# Tuning a minibinder against a Halomonas regulatory protein

The target is a regulatory protein from Halomonas.

Target sequence: MTDIAQQTLSQAPEPAVSVPTRPVTLRDVIKDCGGASAVAAGMGVAAPSVYGWMSQGHLPLSELHGKTNYSDQLAAMQQSMRLSAVEIRRLGLRL

Starting binder sequence: SEEFLRSYLGAEAFERVASKPKEIYDRNKKERPGISLEAIADFAHRNYGIPREYYIYFVEVLVLENQ

Every structure and binding outcome here is a computed prediction, with no laboratory measurement behind it.

## 1. Y8Q/Y57W

Binder Y8, in helix 1, lies against target E63, L64 and R89, while binder Y57, in helix 4, meets target L64 and H65. Does Y8Q/Y57W sacrifice binding strength?

Prediction: No, strength is roughly preserved, and the starting design remains the current lead. Q8 loses target L64 but keeps R89 and hydrogen-bonds to the E63 backbone. W57 adds contact with target L61 and a hydrogen bond to H65. Gains and losses may cancel.

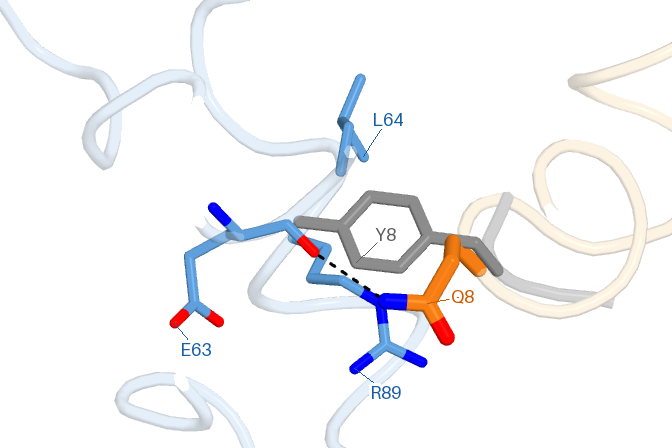
Y8Q beside target E63, L64 and R89, with the old side chain gray, the new one orange and target residues blue. Each close-up shows one of several predicted models, with close polar atoms joined by dashes; a bond that most other predictions lack is treated as absent in the text.

## 2. L5Q/Y48K

Consider L5Q/Y48K. Binder L5, in helix 1, rests on target L64, and binder Y48, in helix 3, grazes target R94. Does the pair raise, lower or preserve binding?

Prediction: It lowers binding. The binder cannot be placed reliably, so its new contacts are unknown. Polar glutamine is probably a poor partner for a leucine, though lysine near an arginine could also hurt.

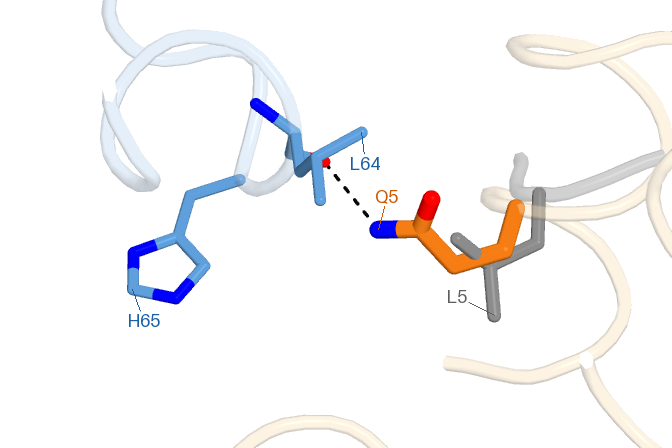
L5Q with target L64 and H65.

## 3. Y8N/G10D

Binder Y8 spans target E63, L64 and R89, and the binder's loop residue G10 brushes target V86 and R90. For binding, is Y8N/G10D an upgrade or a downgrade?

Prediction: A downgrade, with no dependable bound structure. Asparagine may be too short to do what tyrosine or glutamine does here, or the loop may need glycine's flexibility.

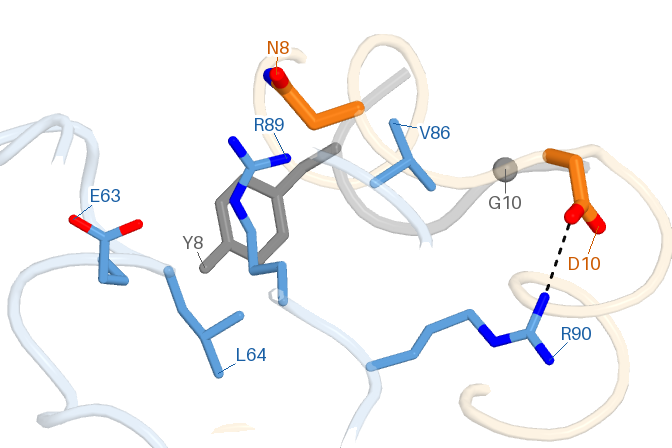
Y8N/G10D with target E63, L64, V86, R89 and R90.

## 4. A13F/L64W

Binder A13, in helix 2, touches target R90. The binder's own L64, in helix 4, has no lasting contact with the target. Does A13F/L64W weaken or strengthen the association?

Prediction: It strengthens it greatly, and this design becomes the current lead. F13 reaches target R90 and L93, and binder L9 and F58 also pick up L93. Binder P51 loses that contact, and binder R16 and Y54 lose hydrogen bonds to the target backbone at L95 and P60, respectively. The phenyl ring plausibly buries surface that alanine leaves open, although W64, still off the interface, may contribute.

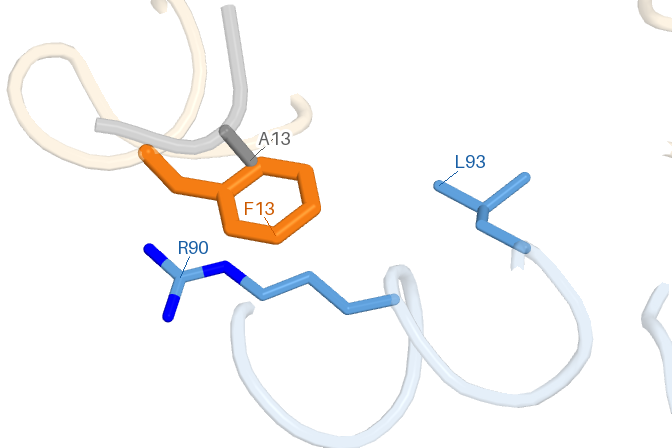
A13F with target R90 and L93.

## 5. G10D/G49W

Two binder loop glycines skim the target, G10 near target V86 and R90, and G49 near target G92 and R94. Does G10D/G49W lose or gain affinity relative to the current lead?

Prediction: It loses affinity. D10 forms a salt bridge with target R90 and W49 leans on target R94, so the contacts do not explain the loss. Glycine allows backbone angles that other residues resist, and either replacement may strain its loop.

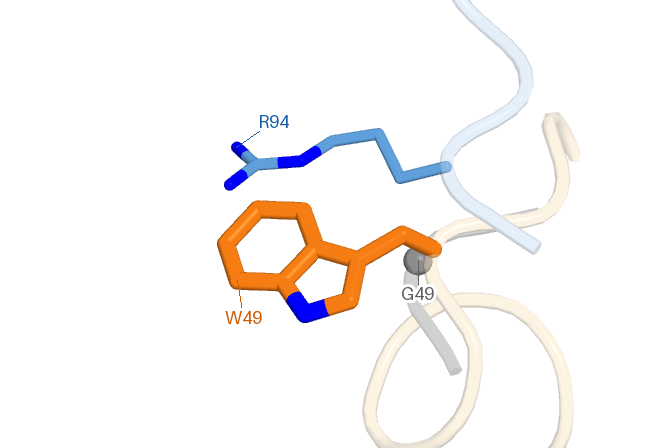
G49W with target R94.

## 6. A11P/H45Y

Binder A11, in helix 2, and H45, in helix 3, make no regular contact with the target. Does A11P/H45Y sacrifice binding strength?

Prediction: No, strength is about the same, and the current lead stays. Neither new side chain engages the target, which probably explains the indifference.

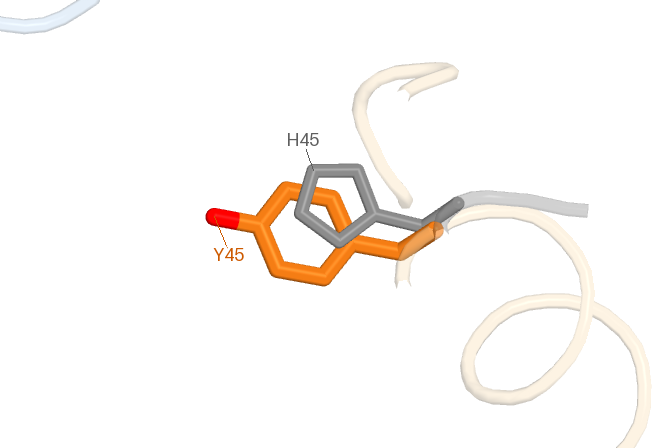
H45Y, with no target residue near enough to draw.

## 7. Y57W/F58I

Consider Y57W/F58I, in helix 4. In the current lead, Y57 contacts target L64 and H65, and F58 contacts target L93. Does the pair raise, lower or preserve binding?

Prediction: It lowers binding sharply, leaving no trustworthy bound arrangement. Since design 1 tolerates W57, suspicion falls on F58I, whose smaller, branched side chain may not fill the ring's space. Neither change is tested alone, however.

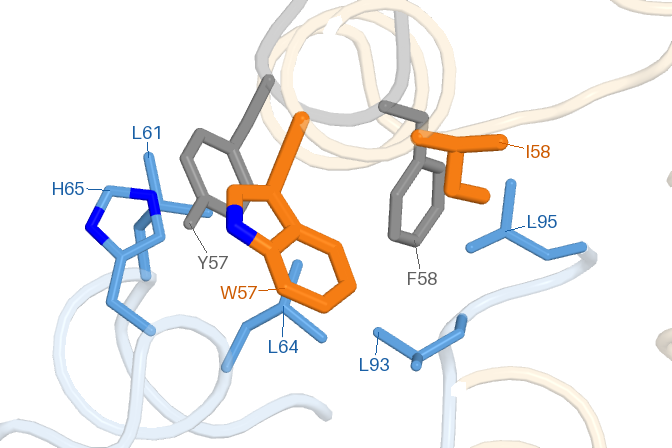
Y57W/F58I with target L61, L64, H65, L93 and L95.

## 8. F4M/A11P

Binder F4, in helix 1, sits against target L64 and G66, while binder A11 lies off the interface. Is F4M/A11P an upgrade or a downgrade for binding?

Prediction: A large upgrade, and both changes join the current lead. M4 settles against target H65, while P11 stays clear of the target. Binder Y8 trades target E63 for G66, and binder L9 trades target L93 for L64. Binder P51 regains target L93, and binder Y57 loses target L64. Flexible methionine may let helix 1 seat better, and it is the likelier cause, since A11P brings no evident gain in design 6.

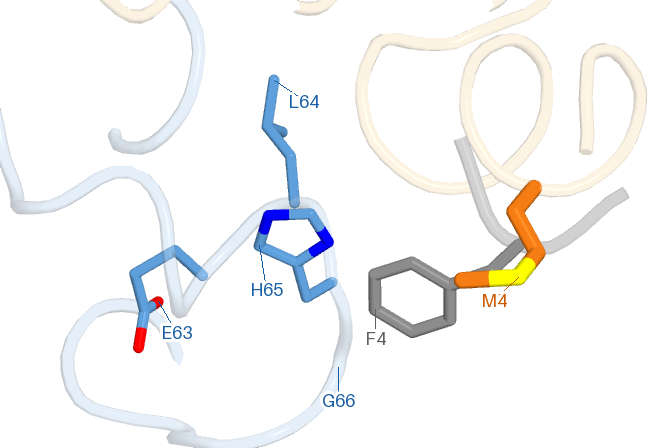
F4M with target E63, L64, H65 and G66.

## 9. M4F/A18V

Binder M4 now touches target H65, and binder A18, in helix 2, has no consistent target partner. Does M4F/A18V weaken or strengthen the association?

Prediction: It weakens it greatly. F4 returns to target L64 and G66, binder Y8 shifts from target G66 back to E63, and binder L9 loses target L64. V18 stays off the interface, so the rigid ring may be displacing its neighbors.

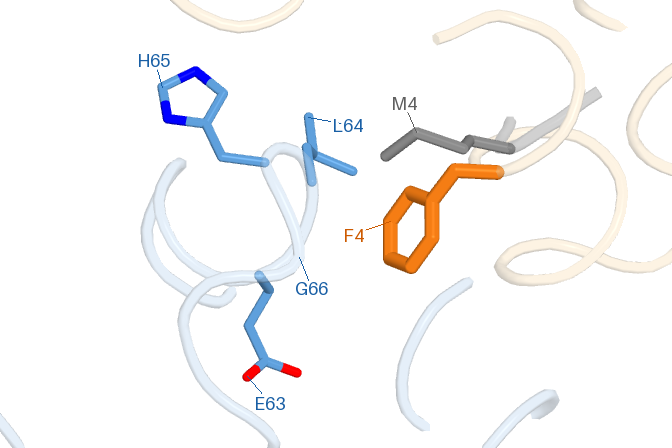
M4F with target E63, L64, H65 and G66.

## 10. M4F/G34S

Binder G34 lies in a loop outside the interface, and M4 meets target H65. Does M4F/G34S lose or gain affinity against the current lead?

Prediction: It loses a great deal. S34 finds no target partner, while F4 again takes target L64 and G66, which binder L9 and Y8 respectively give up. A similar loss with a different companion change points toward position 4.

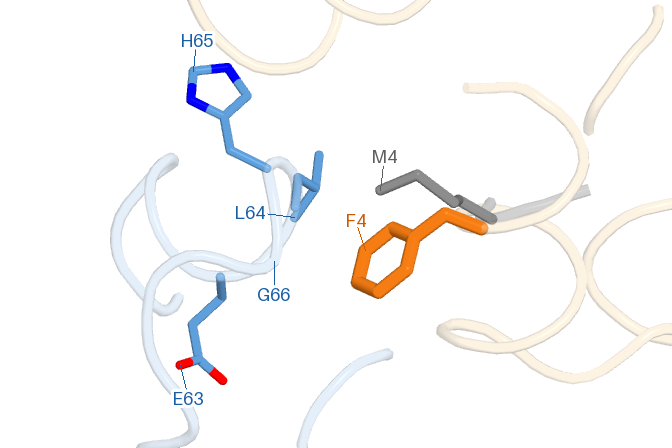
M4F beside target E63, L64, H65 and G66.

## 11. M4F/S19A

Binder S19, in helix 2, does not engage the target, whereas M4 rests on target H65. Does M4F/S19A sacrifice binding strength?

Prediction: Yes, much strength is sacrificed. A19 remains uninvolved, and F4 occupies target L64 and G66. As in designs 9 and 10, binder Y8 gains a hydrogen bond to target E63, which apparently cannot repay the altered packing.

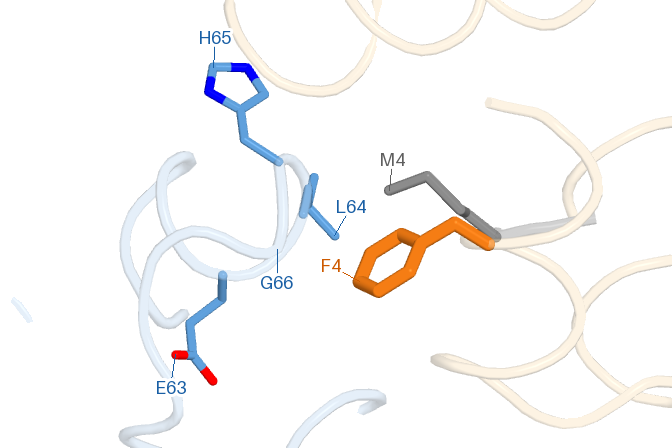
M4F near target E63, L64, H65 and G66.

## 12. F13A/Y55F

Consider F13A/Y55F. Binder F13 lies against target R90, and binder Y55, in helix 4, has no stable target contact. Does the pair raise, lower or preserve binding?

Prediction: It lowers binding steeply. A13 still touches target R90, F55 stays off the interface, and binder K20 gains a hydrogen bond to the target R94 backbone. Together with design 4, this suggests that a methyl group covers too little of the arginine, though losing the Y55 hydroxyl could also affect the fold.

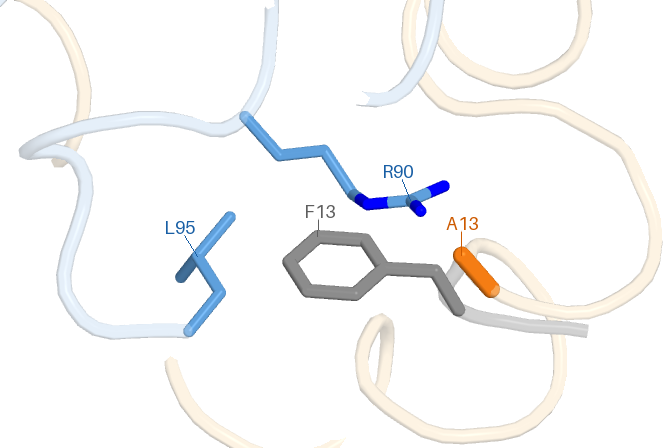
F13A with target R90 and L95.

## 13. E12D/Y54F

Binder Y54, in helix 4, nestles among target H58, P60, L61, L64 and L93 and hydrogen-bonds to the backbone of L59 and P60. Binder E12, in helix 2, is outside the interface. Is E12D/Y54F an upgrade or a downgrade for binding?

Prediction: Neither; it is a sideways move, and the current lead stays. F54 loses the hydrogen bonds and the target P60 contact but keeps the rest, and D12 remains uninvolved. The ring seems to matter more than its hydroxyl.

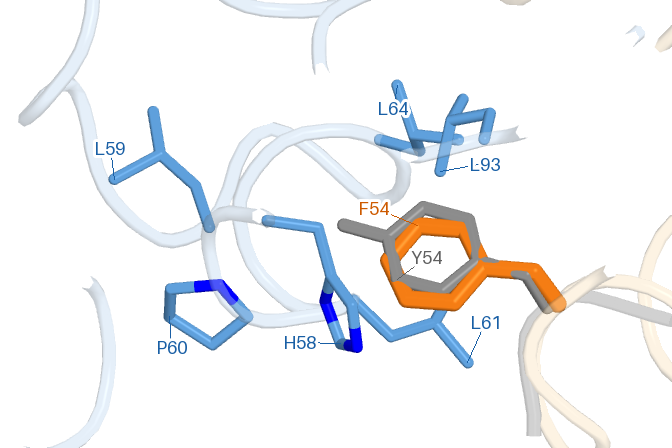
Y54F with target H58, L59, P60, L61, L64 and L93.

## 14. K20Y/P51V

Binder K20, in helix 2, only just reaches target L95. Binder P51, in the loop before helix 4, contacts target H58 and L93. Does K20Y/P51V weaken or strengthen the association?

Prediction: It weakens it severely. V51 keeps target H58 but loses L93, binder Y54 loses its packing against target P60, and Y20 merely grazes target L95. Proline's rigidity may help position helix 4, but K20Y could share the blame.

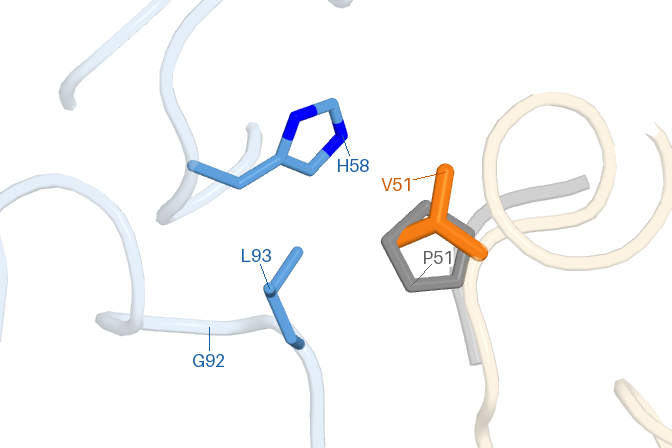
P51V with target H58, G92 and L93.

## 15. L9I/G10T

Binder L9, ending helix 1, contacts target L64 and makes a backbone hydrogen bond to target R90. Its neighbor G10 brushes target V86 and R90. Does L9I/G10T lose or gain affinity?

Prediction: It loses affinity heavily, and the binder's placement becomes uncertain. Both new side chains branch next to the backbone, which may distort the turn that faces target R90.

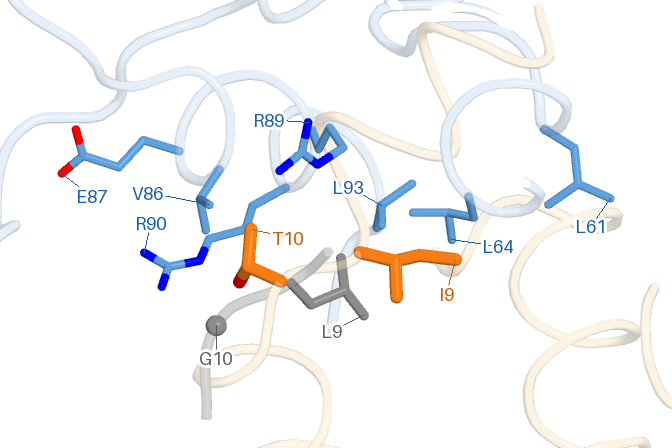
L9I/G10T overlaid on the earlier design's pose, with target L61, L64, V86, E87, R89, R90 and L93.

## 16. F13E/Y48W

Binder F13 rests on target R90, and binder Y48 makes glancing contact with target R94. Does F13E/Y48W sacrifice binding strength?

Prediction: Yes, by a wide margin. E13 touches target R90 and L95 but forms no salt bridge, while W48 meets target L95 and hydrogen-bonds to the R94 backbone. These additions probably fail to make up for the missing ring at binder position 13.

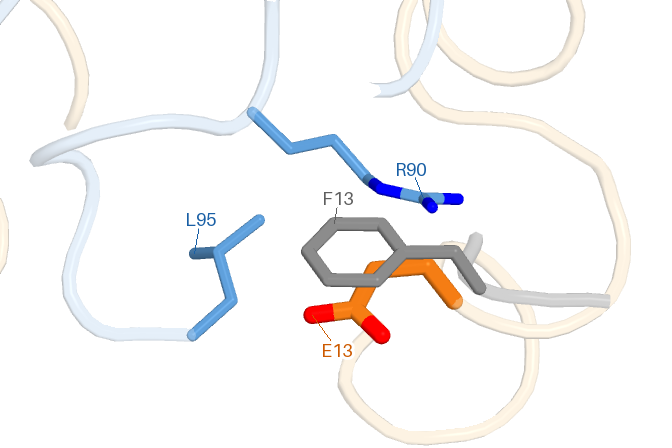
F13E with target R90 and L95.

## 17. M4F/S7N

Consider M4F/S7N, both in helix 1. Binder M4 touches target H65, and binder S7 skims target V86 and R89. Does the pair raise, lower or preserve binding?

Prediction: It lowers binding greatly. N7 only brushes target R89, and F4 keeps target H65 while adding L64 and G66. Touching H65 therefore seems insufficient. The likelier problem is that binder Y8 and L9 again lose target G66 and L64.

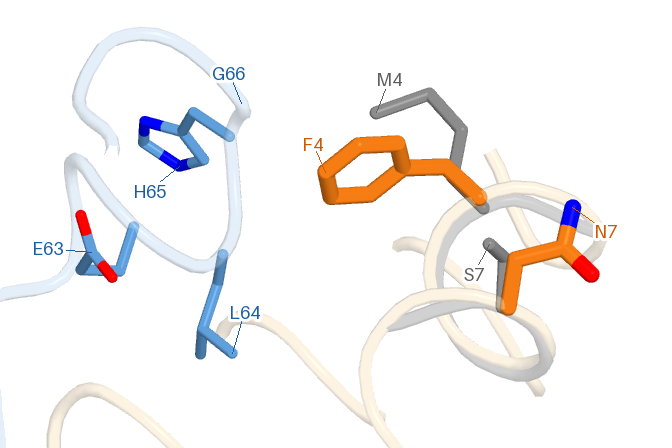
M4F/S7N with target E63, L64, H65 and G66.

## 18. M4F/E53D

Binder E53, in helix 4, lies along target L61, and binder M4 meets target H65. For binding, is M4F/E53D an upgrade or a downgrade?

Prediction: A large downgrade. The shorter D53 hardly reaches target L61, and F4 takes target L64 and G66 with the familiar shifts in helix 1. Phenylalanine could account for the whole loss, so the cost of D53 is unclear.

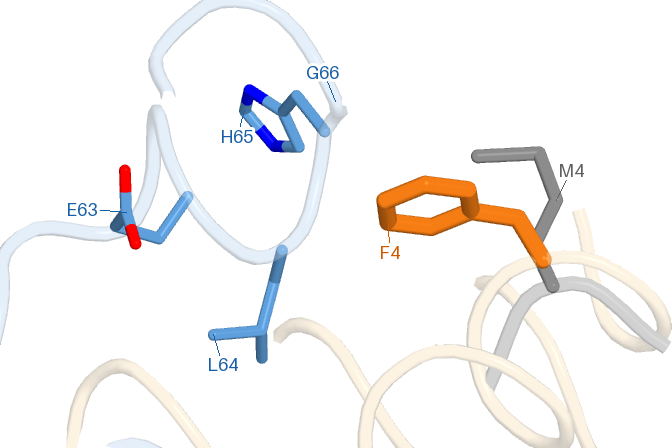
M4F alongside target E63, L64, H65 and G66.

## 19. F13H/R46K

Binder F13 contacts target R90, while binder R46, in helix 3, lacks a regular target partner. Does F13H/R46K weaken or strengthen the association?

Prediction: It does neither appreciably, and the current lead stays. H13 holds target R90, K46 remains off the interface, and binder S7 gains a backbone hydrogen bond to target R89. Histidine's flat ring may cover arginine much as phenylalanine does. Binder Y8 and L9 lose target G66 and L64 here too, so those shifts alone cannot explain the M4F results.

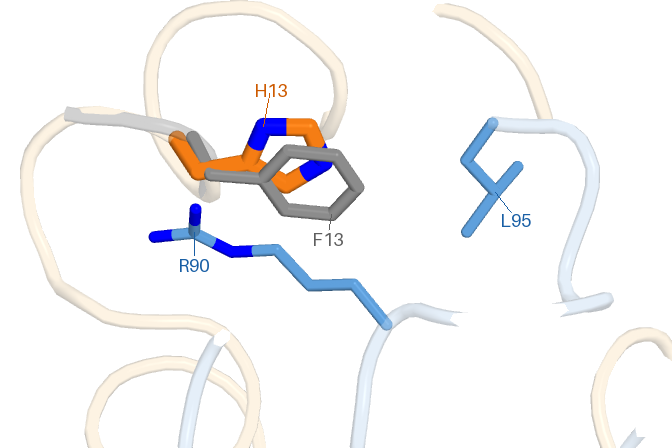
F13H with target R90 and L95.

## What this target wants from a binder

The best design overall is design 8, which carries F4M/A11P/A13F/L64W and is predicted to bind far better than the start, with a confidently modelled interface.

Final binder sequence: SEEMLRSYLGPEFFERVASKPKEIYDRNKKERPGISLEAIADFAHRNYGIPREYYIYFVEVLVWENQ

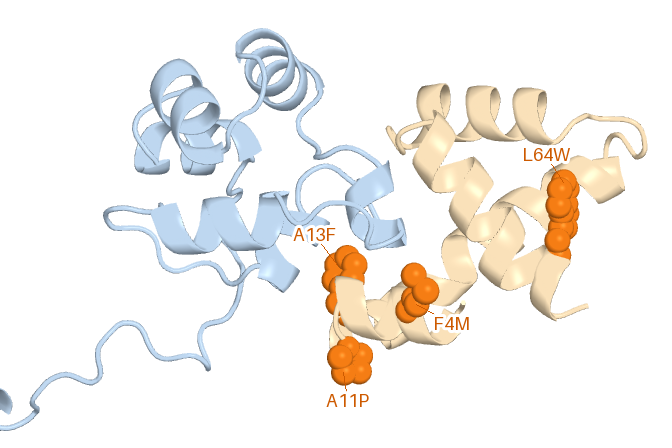
The final complex, with the target pale blue, the binder pale orange and side chains that differ from the start as orange spheres.

The predictions favor nonpolar and aromatic cover for the target's leucines. Binder L5, Y8, L9, Y54 and F58 surround target L64, and binder E53, Y54 and Y57 meet target L61. Binder P51 and Y54 cover target H58 and L93, while binder V17, I50 and F58 reach target L95. Backbone hydrogen bonds tie binder Y8 and L9 to target R89 and R90.

Because the changes come in pairs, preferences at single positions are inferences. The clearest are for methionine over phenylalanine at binder position 4, and for a ring at position 13, either phenylalanine or histidine, over alanine or glutamate. Position 54 appears content with tyrosine or phenylalanine, and Q8 and W57 are tolerated together.

The predictions also favor keeping binder L5, L9, G10, Y48, G49, P51 and F58, since every design that replaces one fares worse. They discourage trading a loop glycine or a well-seated ring for a charge that merely looks complementary to a target arginine.